# Substitutions in a nanobody against a bacterial DUF1937 protein

The target is a bacterial protein containing a DUF1937 domain. The site modelled for the nanobody (VHH) covers a helix near the target's C terminus, the loop after it and the following strand.

Target sequence: MISKKIYLASPYSAINPAIREARHLSVCRKAGELMRAGYIVFSPIAHSHPIAEVCELPKDWEFWKKYDKTFIDWCDELWILMLPGWKTSKGVSAEVELAMALGKFIKHIPRG

Starting nanobody: EVQLVESGGGLVQAGGSLRLSCVASGIIISDDQMAWYRQPPGNERDWVATILEDKKKYADSVKGRFTVSRDNAKNTLYLQMNSLEPEDTATYYCWDFQHSIWGQGTLVTVSS

Co-folded model of the target and the binder:
Amino acid sequence: MISKKIYLASPYSAINPAIREARHLSVCRKAGELMRAGYIVFSPIAHSHPIAEVCELPKDWEFWKKYDKTFIDWCDELWILMLPGWKTSKGVSAEVELAMALGKFIKHIPRG
Amino acid sequence: EVQLVESGGGLVQAGGSLRLSCVASGIIISDDQMAWYRQPPGNERDWVATILEDKKKYADSVKGRFTVSRDNAKNTLYLQMNSLEPEDTATYYCWDFQHSIWGQGTLVTVSS
Repeated sequence: MISKKIYLASPYSAINPAIREARHLSVCRKAGELMRAGYIVFSPIAHSHPIAEVCELPKDWEFWKKYDKTFIDWCDELWILMLPGWKTSKGVSAEVELAMALGKFIKHIPRG
Repeated sequence: EVQLVESGGGLVQAGGSLRLSCVASGIIISDDQMAWYRQPPGNERDWVATILEDKKKYADSVKGRFTVSRDNAKNTLYLQMNSLEPEDTATYYCWDFQHSIWGQGTLVTVSS
């Protein structure tokens, strides 16, 4: 049986770095929970945050959108982790619009 | 017993307009993520438009000319097609993501 492939979208950007780190940890925990439940999960934040910090890469959408687009195309469904601020997140909104254009089913999931 | 039925296709002159309907029976579509696709003769199915809640997204080739909408009282999805071009010639299908069902299609032919 082939496991369902999930792109796990979540808010990230904040002026306060402690909020960014908390958001990073929250999505990592949710991704792990979903992995234990049998899903194949890609979180763009779990992927990009440590690479950008260590390698001092740009953090803007223009730089990362080709990576995000690739994994949205790969996924079966896009799931939105509803952390505080998710409704106003420009990154989440852009990912949702792209998922709509690529024919991906979109679901909302609670933080916890 | 669950069906999506498209109608409103036909022959139209370039520059003209048509409105396609997709009537659902056996299910309620009011909150479903839904999309229109089209299959030009001898080609693969192409994405046209998606509606999710109040969000609408369009393929670049139809942006500004086509409008997707939904009438919940009639359990019907619409595609308003304006400024039609010969390249819009295709069989048009509606798709419901929640129920994973296609309609049978309606043929649109745009002549020069």

All structures and binding changes here came from computational assessment of predicted complexes, and none was measured. Residues are numbered sequentially along each chain, without an antibody numbering scheme.

In the starting model, binder Thr50, Leu52, Lys55 and Lys57 in CDR2 surrounded target Met100. Thr50 also hydrogen-bonded to that methionine's backbone, Leu52 reached target Ile106, and Lys57 formed a salt bridge with target Glu97. Binder Gln33 in CDR1 hydrogen-bonded to the backbone of target Lys104 and Ile106. Binder Phe97 in CDR3 lay along the target loop, and framework Trp47 rested against target Ala101.

## p.Lys55Arg

With p.Lys55Arg, the modelled interface deteriorated sharply relative to the starting design. Binder Lys55 had leaned against target Met100, whereas the mutant could not be placed reliably. Arginine keeps the positive charge, so its longer reach or broad guanidinium group may have been the difficulty.

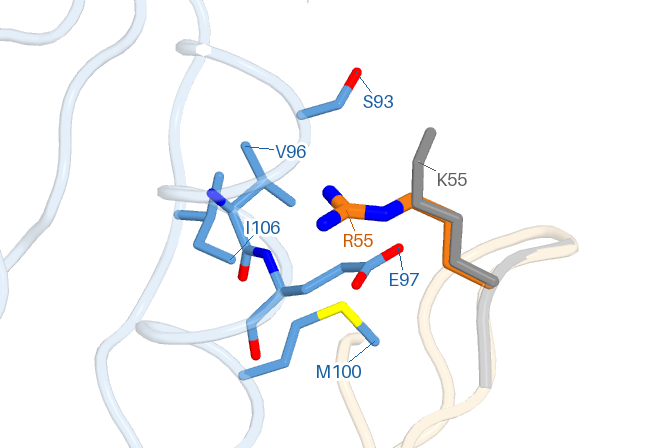
The p.Lys55Arg mutant on the earlier pose, with the old side chain gray, the new one orange, and target Ser93, Val96, Glu97, Met100 and Ile106 blue. Dashes in these pictures mark polar contacts in a single prediction; the text goes by what most predictions agree on, which may be fewer bonds.

## p.Asp54Glu

The p.Asp54Glu substitution left predicted binding essentially unchanged and was not kept. Neither acid at this CDR2 position made a consistent target contact. Although the pose shifted, an extra methylene away from the target apparently offered little.

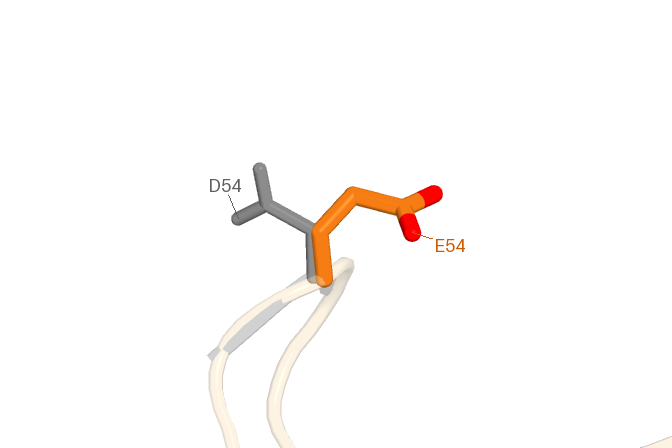
The p.Asp54Glu substitution, with the old binder laid onto the new pose and no target residue near enough to draw.

## p.Thr50Pro

The p.Thr50Pro mutant was expected to be a weaker binder than the start. Binder Thr50 had both touched target Met100 and hydrogen-bonded to its backbone. Proline cannot donate a hydrogen bond and restricts the binder's own backbone, either of which might explain why no dependable pose emerged.

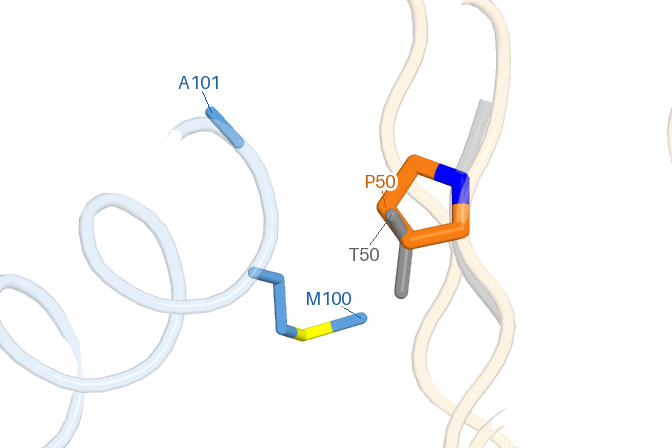
The p.Thr50Pro mutant on the earlier pose, beside target Met100 and Ala101.

## p.Leu52Tyr/p.Lys55Ile

Combining p.Leu52Tyr/p.Lys55Ile made the modelled interface deteriorate. Binder Leu52 had spanned target Met100 and Ile106, with Lys55 also against Met100. Tyrosine may have been too bulky for that hydrophobic patch, but the mutant's placement was uncertain and the two substitutions were not separated.

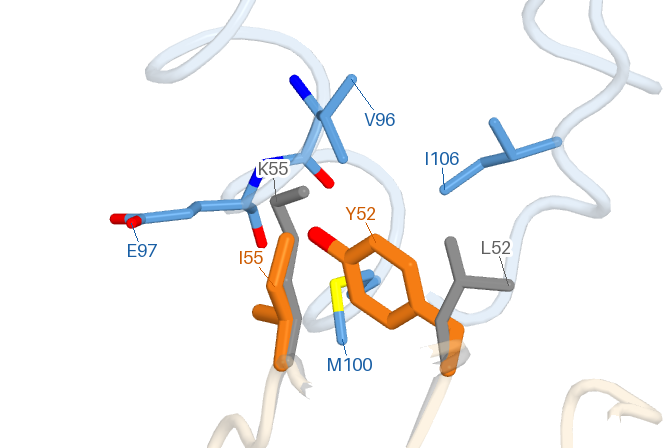
The p.Leu52Tyr/p.Lys55Ile mutant on the earlier pose, with target Val96, Glu97, Met100 and Ile106.

## p.Lys55Arg/p.Phe97Tyr

Weaker binding was predicted for p.Lys55Arg/p.Phe97Tyr. Binder Lys55 had contacted target Met100, and Phe97 had covered target Gly103, Lys104 and Phe105. The loss was smaller than with p.Lys55Arg alone, so the added hydroxyl may have helped in that setting, though there was no trustworthy pose to show how.

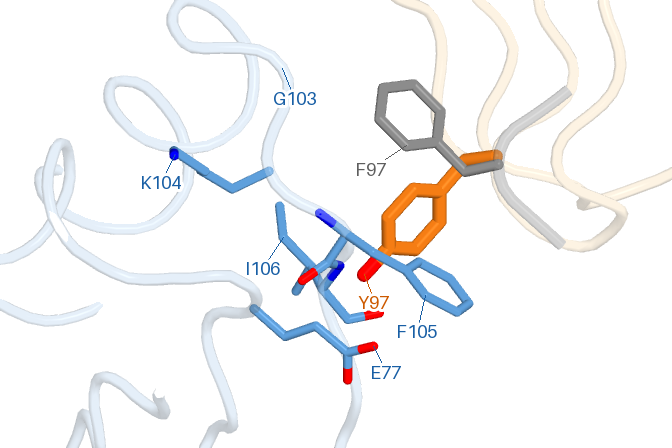
The p.Phe97Tyr substitution on the earlier pose, with target Glu77, Gly103, Lys104, Phe105 and Ile106.

## p.Lys56Glu/p.Lys57Arg

The p.Lys56Glu/p.Lys57Arg mutant was expected to be a much weaker binder. Binder Lys56 had only grazed target Met100, while Lys57 had paired with target Glu97 and lain across Met100 and Ala101. The new contacts could not be assigned. Reversing a charge near an acidic target residue could be costly, as could fitting arginine into lysine's space.

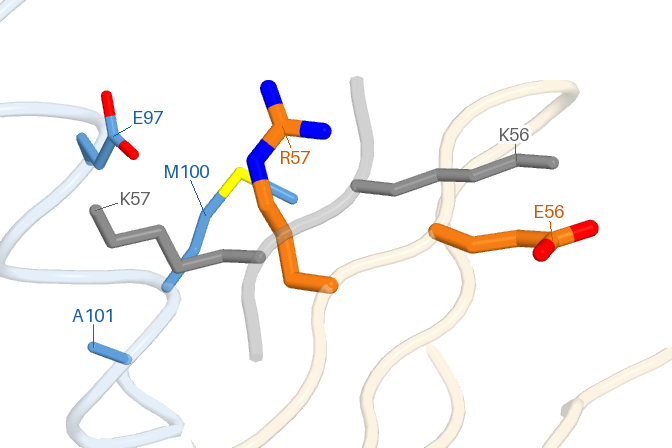
Close-up of p.Lys56Glu/p.Lys57Arg with target Glu97, Met100 and Ala101.

## p.Lys55Gln/p.Gln98His

The modelled interface deteriorated greatly with p.Lys55Gln/p.Gln98His. Binder Lys55 had rested on target Met100, and Gln98 in CDR3 had just brushed target Phe105. The mutant lost a positive charge and gained a ring, but without a settled binding mode neither change could be singled out.

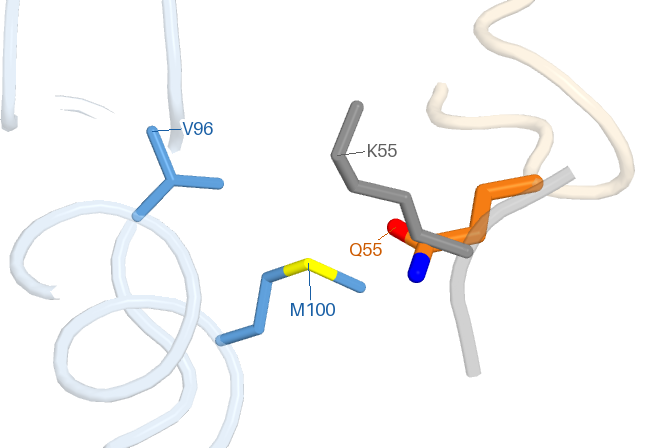
Close-up of p.Lys55Gln with target Val96 and Met100.

## p.Lys57Arg/p.Phe97Ile

For p.Lys57Arg/p.Phe97Ile, the prediction was much weaker binding. Both ends of the interface changed together: binder Lys57 at target Glu97, and binder Phe97 on the target loop. No reliable complex resulted. Branched isoleucine may cover a loop less well than a flat ring, although the arginine could also have been responsible.

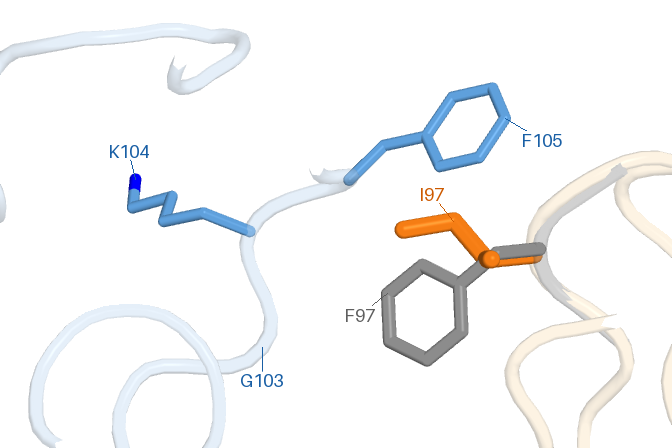
The p.Phe97Ile substitution on the earlier pose, against target Gly103, Lys104 and Phe105.

## p.Lys56Phe/p.Lys57Tyr

Introducing p.Lys56Phe/p.Lys57Tyr caused a large deterioration in the modelled interface. Two flexible binder lysines near target Met100 became aromatic, removing the charge that had paired with target Glu97. The rings may have crowded the helix surface or distorted CDR2, but the pose was too uncertain to tell.

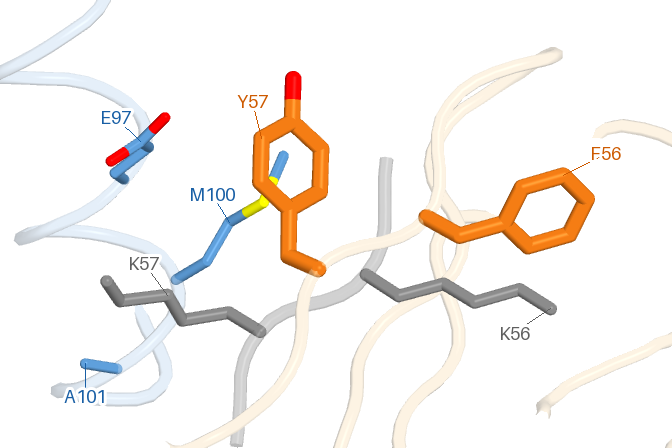
Close-up of p.Lys56Phe/p.Lys57Tyr with target Glu97, Met100 and Ala101.

## p.Gln33Leu

On its own, p.Gln33Leu was expected to give a far weaker binder. Binder Gln33 had hydrogen-bonded to the backbone of target Lys104 and Ile106 while touching Phe105, and the mutant found no convincing position. Leucine is similar in size but has no amide, which suggests that this exposed target backbone needs a polar partner.

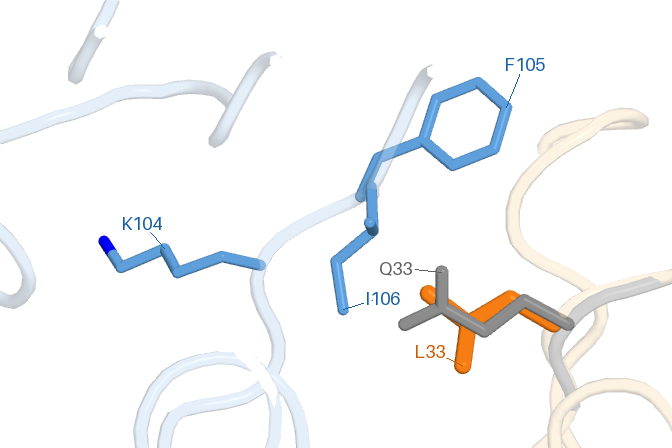
The p.Gln33Leu mutant on the earlier pose, with target Lys104, Phe105 and Ile106.

## p.Thr50Phe/p.Lys55Leu

With p.Thr50Phe/p.Lys55Leu, the modelled interface deteriorated severely. Both original binder residues had contacted target Met100. Hydrophobic replacements might seem suited to a methionine, yet they produced no credible pose. Phenylalanine removed the threonine hydroxyl and added considerable bulk, a plausible cause that cannot be separated here from the leucine.

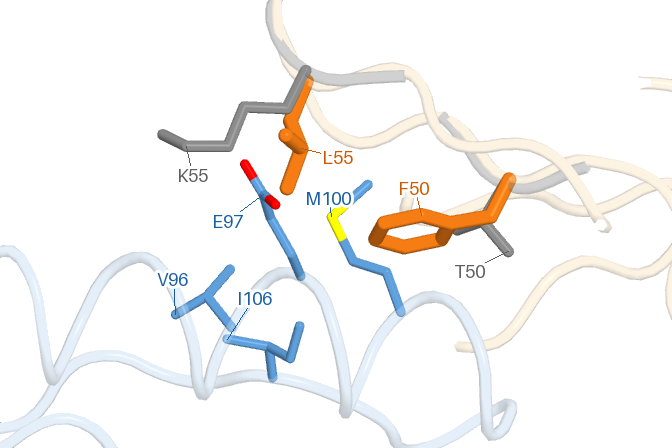
The p.Thr50Phe/p.Lys55Leu mutant on the earlier pose, with target Val96, Glu97, Met100 and Ile106.

## p.Thr50Trp

Much weaker binding was expected from p.Thr50Trp. Binder Thr50 had sat close enough to hydrogen-bond to the backbone of target Met100, probably leaving too little room for an indole. The mutant's contacts remained unresolved, but changing this position alone was enough for a large predicted loss.

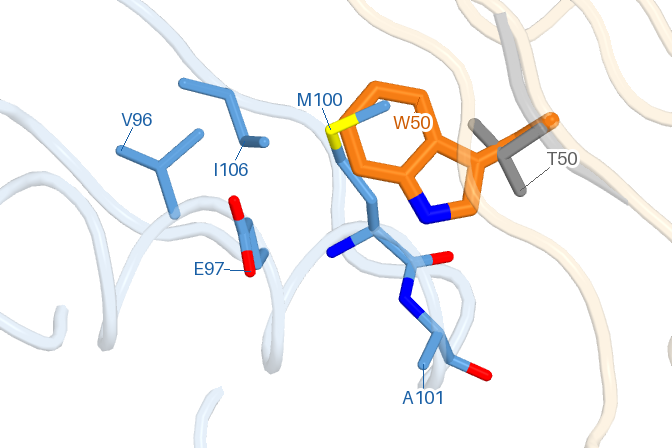
The p.Thr50Trp mutant on the earlier pose, with target Val96, Glu97, Met100, Ala101 and Ile106.

## p.Ile51Leu/p.Phe97Trp

The p.Ile51Leu/p.Phe97Trp pair made the modelled interface deteriorate heavily. Binder Ile51 had made only marginal contact with target Met100, whereas Phe97 had fitted against the target loop. Tryptophan may have been too large there, or leucine may have altered the support for CDR2. The mutant had no well-defined pose to distinguish these possibilities.

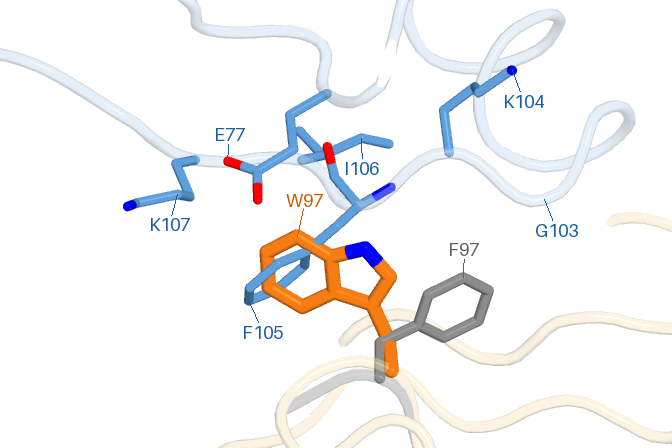
The p.Phe97Trp substitution on the earlier pose, with target Glu77, Gly103, Lys104, Phe105, Ile106 and Lys107.

## p.Lys56Ile

The p.Lys56Ile mutant was expected to be a stronger binder and replaced the start as the best design so far. Both lysine and isoleucine merely skimmed target Met100, so direct contacts did not explain the gain. A beta-branched residue may have steadied the local binder backbone.

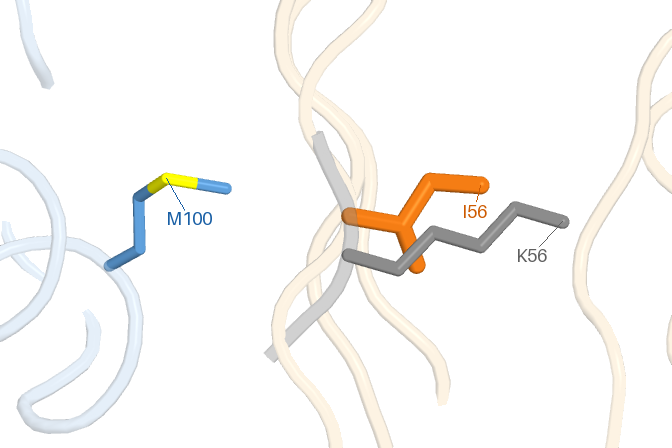
Close-up of p.Lys56Ile with target Met100.

## p.Glu53Phe/p.Lys57Val

Added to the design carrying Ile56, p.Glu53Phe/p.Lys57Val improved the modelled interface greatly, and both substitutions were carried forward. Binder position 53 made only glancing contact with target His108, before and after. In the Ile56 design, binder Lys57 had touched target Met100 and Ala101 but no longer showed its original salt bridge. Val57 instead sat against target Glu97 and Met100.

Meanwhile, the unchanged binder Lys55 gained a hydrogen bond to target Ser93, plus close contact and a salt bridge with target Glu97. Compact valine may have let this nearby lysine engage the helix, although neither substitution was tested alone.

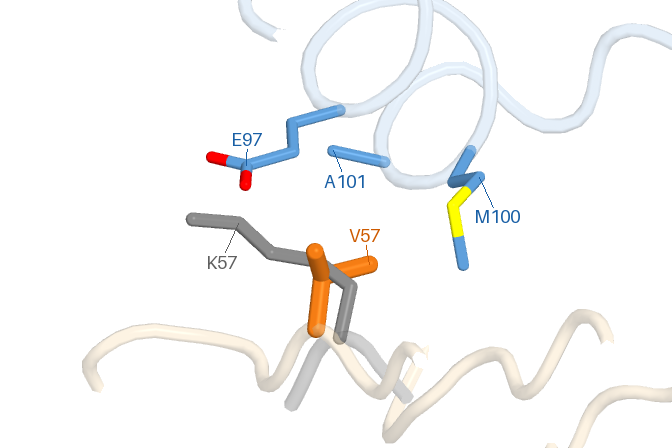
Close-up of p.Lys57Val with target Glu97, Met100 and Ala101.

## p.Gln33Val/p.Thr50Leu

Compared with the best design so far, p.Gln33Val/p.Thr50Leu was expected to be a much weaker binder, and it was discarded. Binder Gln33 had hydrogen-bonded to the target backbone at Lys104 and Ile106, and Thr50 had done so at Met100. Neither new side chain can form such bonds, a likely reason the mutant could not be positioned with confidence.

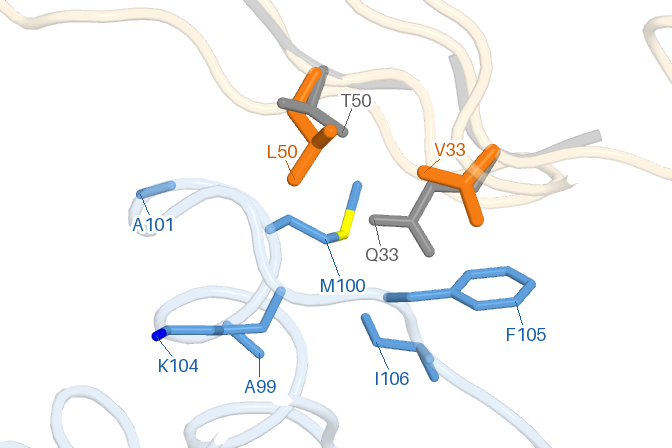
The p.Gln33Val/p.Thr50Leu mutant on the earlier pose, with target Ala99, Met100, Ala101, Lys104, Phe105 and Ile106.

## The resulting design: p.Glu53Phe/p.Lys56Ile/p.Lys57Val

The best design overall carried p.Glu53Phe/p.Lys56Ile/p.Lys57Val, all in CDR2. It was expected to be a much stronger binder than the start, though confidence in its predicted interface was moderate.

Final nanobody: EVQLVESGGGLVQAGGSLRLSCVASGIIISDDQMAWYRQPPGNERDWVATILFDKIVYADSVKGRFTVSRDNAKNTLYLQMNSLEPEDTATYYCWDFQHSIWGQGTLVTVSS

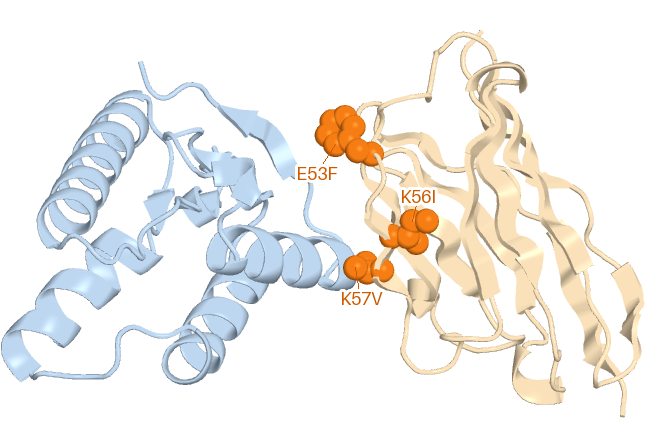
The whole final complex, with the target pale blue, the binder pale orange and the side chains of p.Glu53Phe/p.Lys56Ile/p.Lys57Val as orange spheres.

## What this target wants from a binder

The predictions favor polar side chains that meet the target's backbone: a glutamine amide at binder position 33 and a small threonine at 50. Around them, they favor keeping binder Leu52 against target Met100 and Ile106, Trp47 against target Ala101, and Phe97 on the target loop, with Gln98 beside target Phe105.

Along the helix, the favored arrangement is binder Lys55 reaching target Ser93 and Glu97, followed by beta-branched Ile56 and Val57. Binder Phe53 belongs to that combination, but its own contribution is unknown.

The predictions argue against nonpolar replacements at binder positions 33 and 50, and against arginine at 55. Tyrosine at 52, arginine or tyrosine at 57, glutamate or phenylalanine at 56, and isoleucine or tryptophan at 97 also look unpromising, with less certainty because each was tried only alongside another substitution.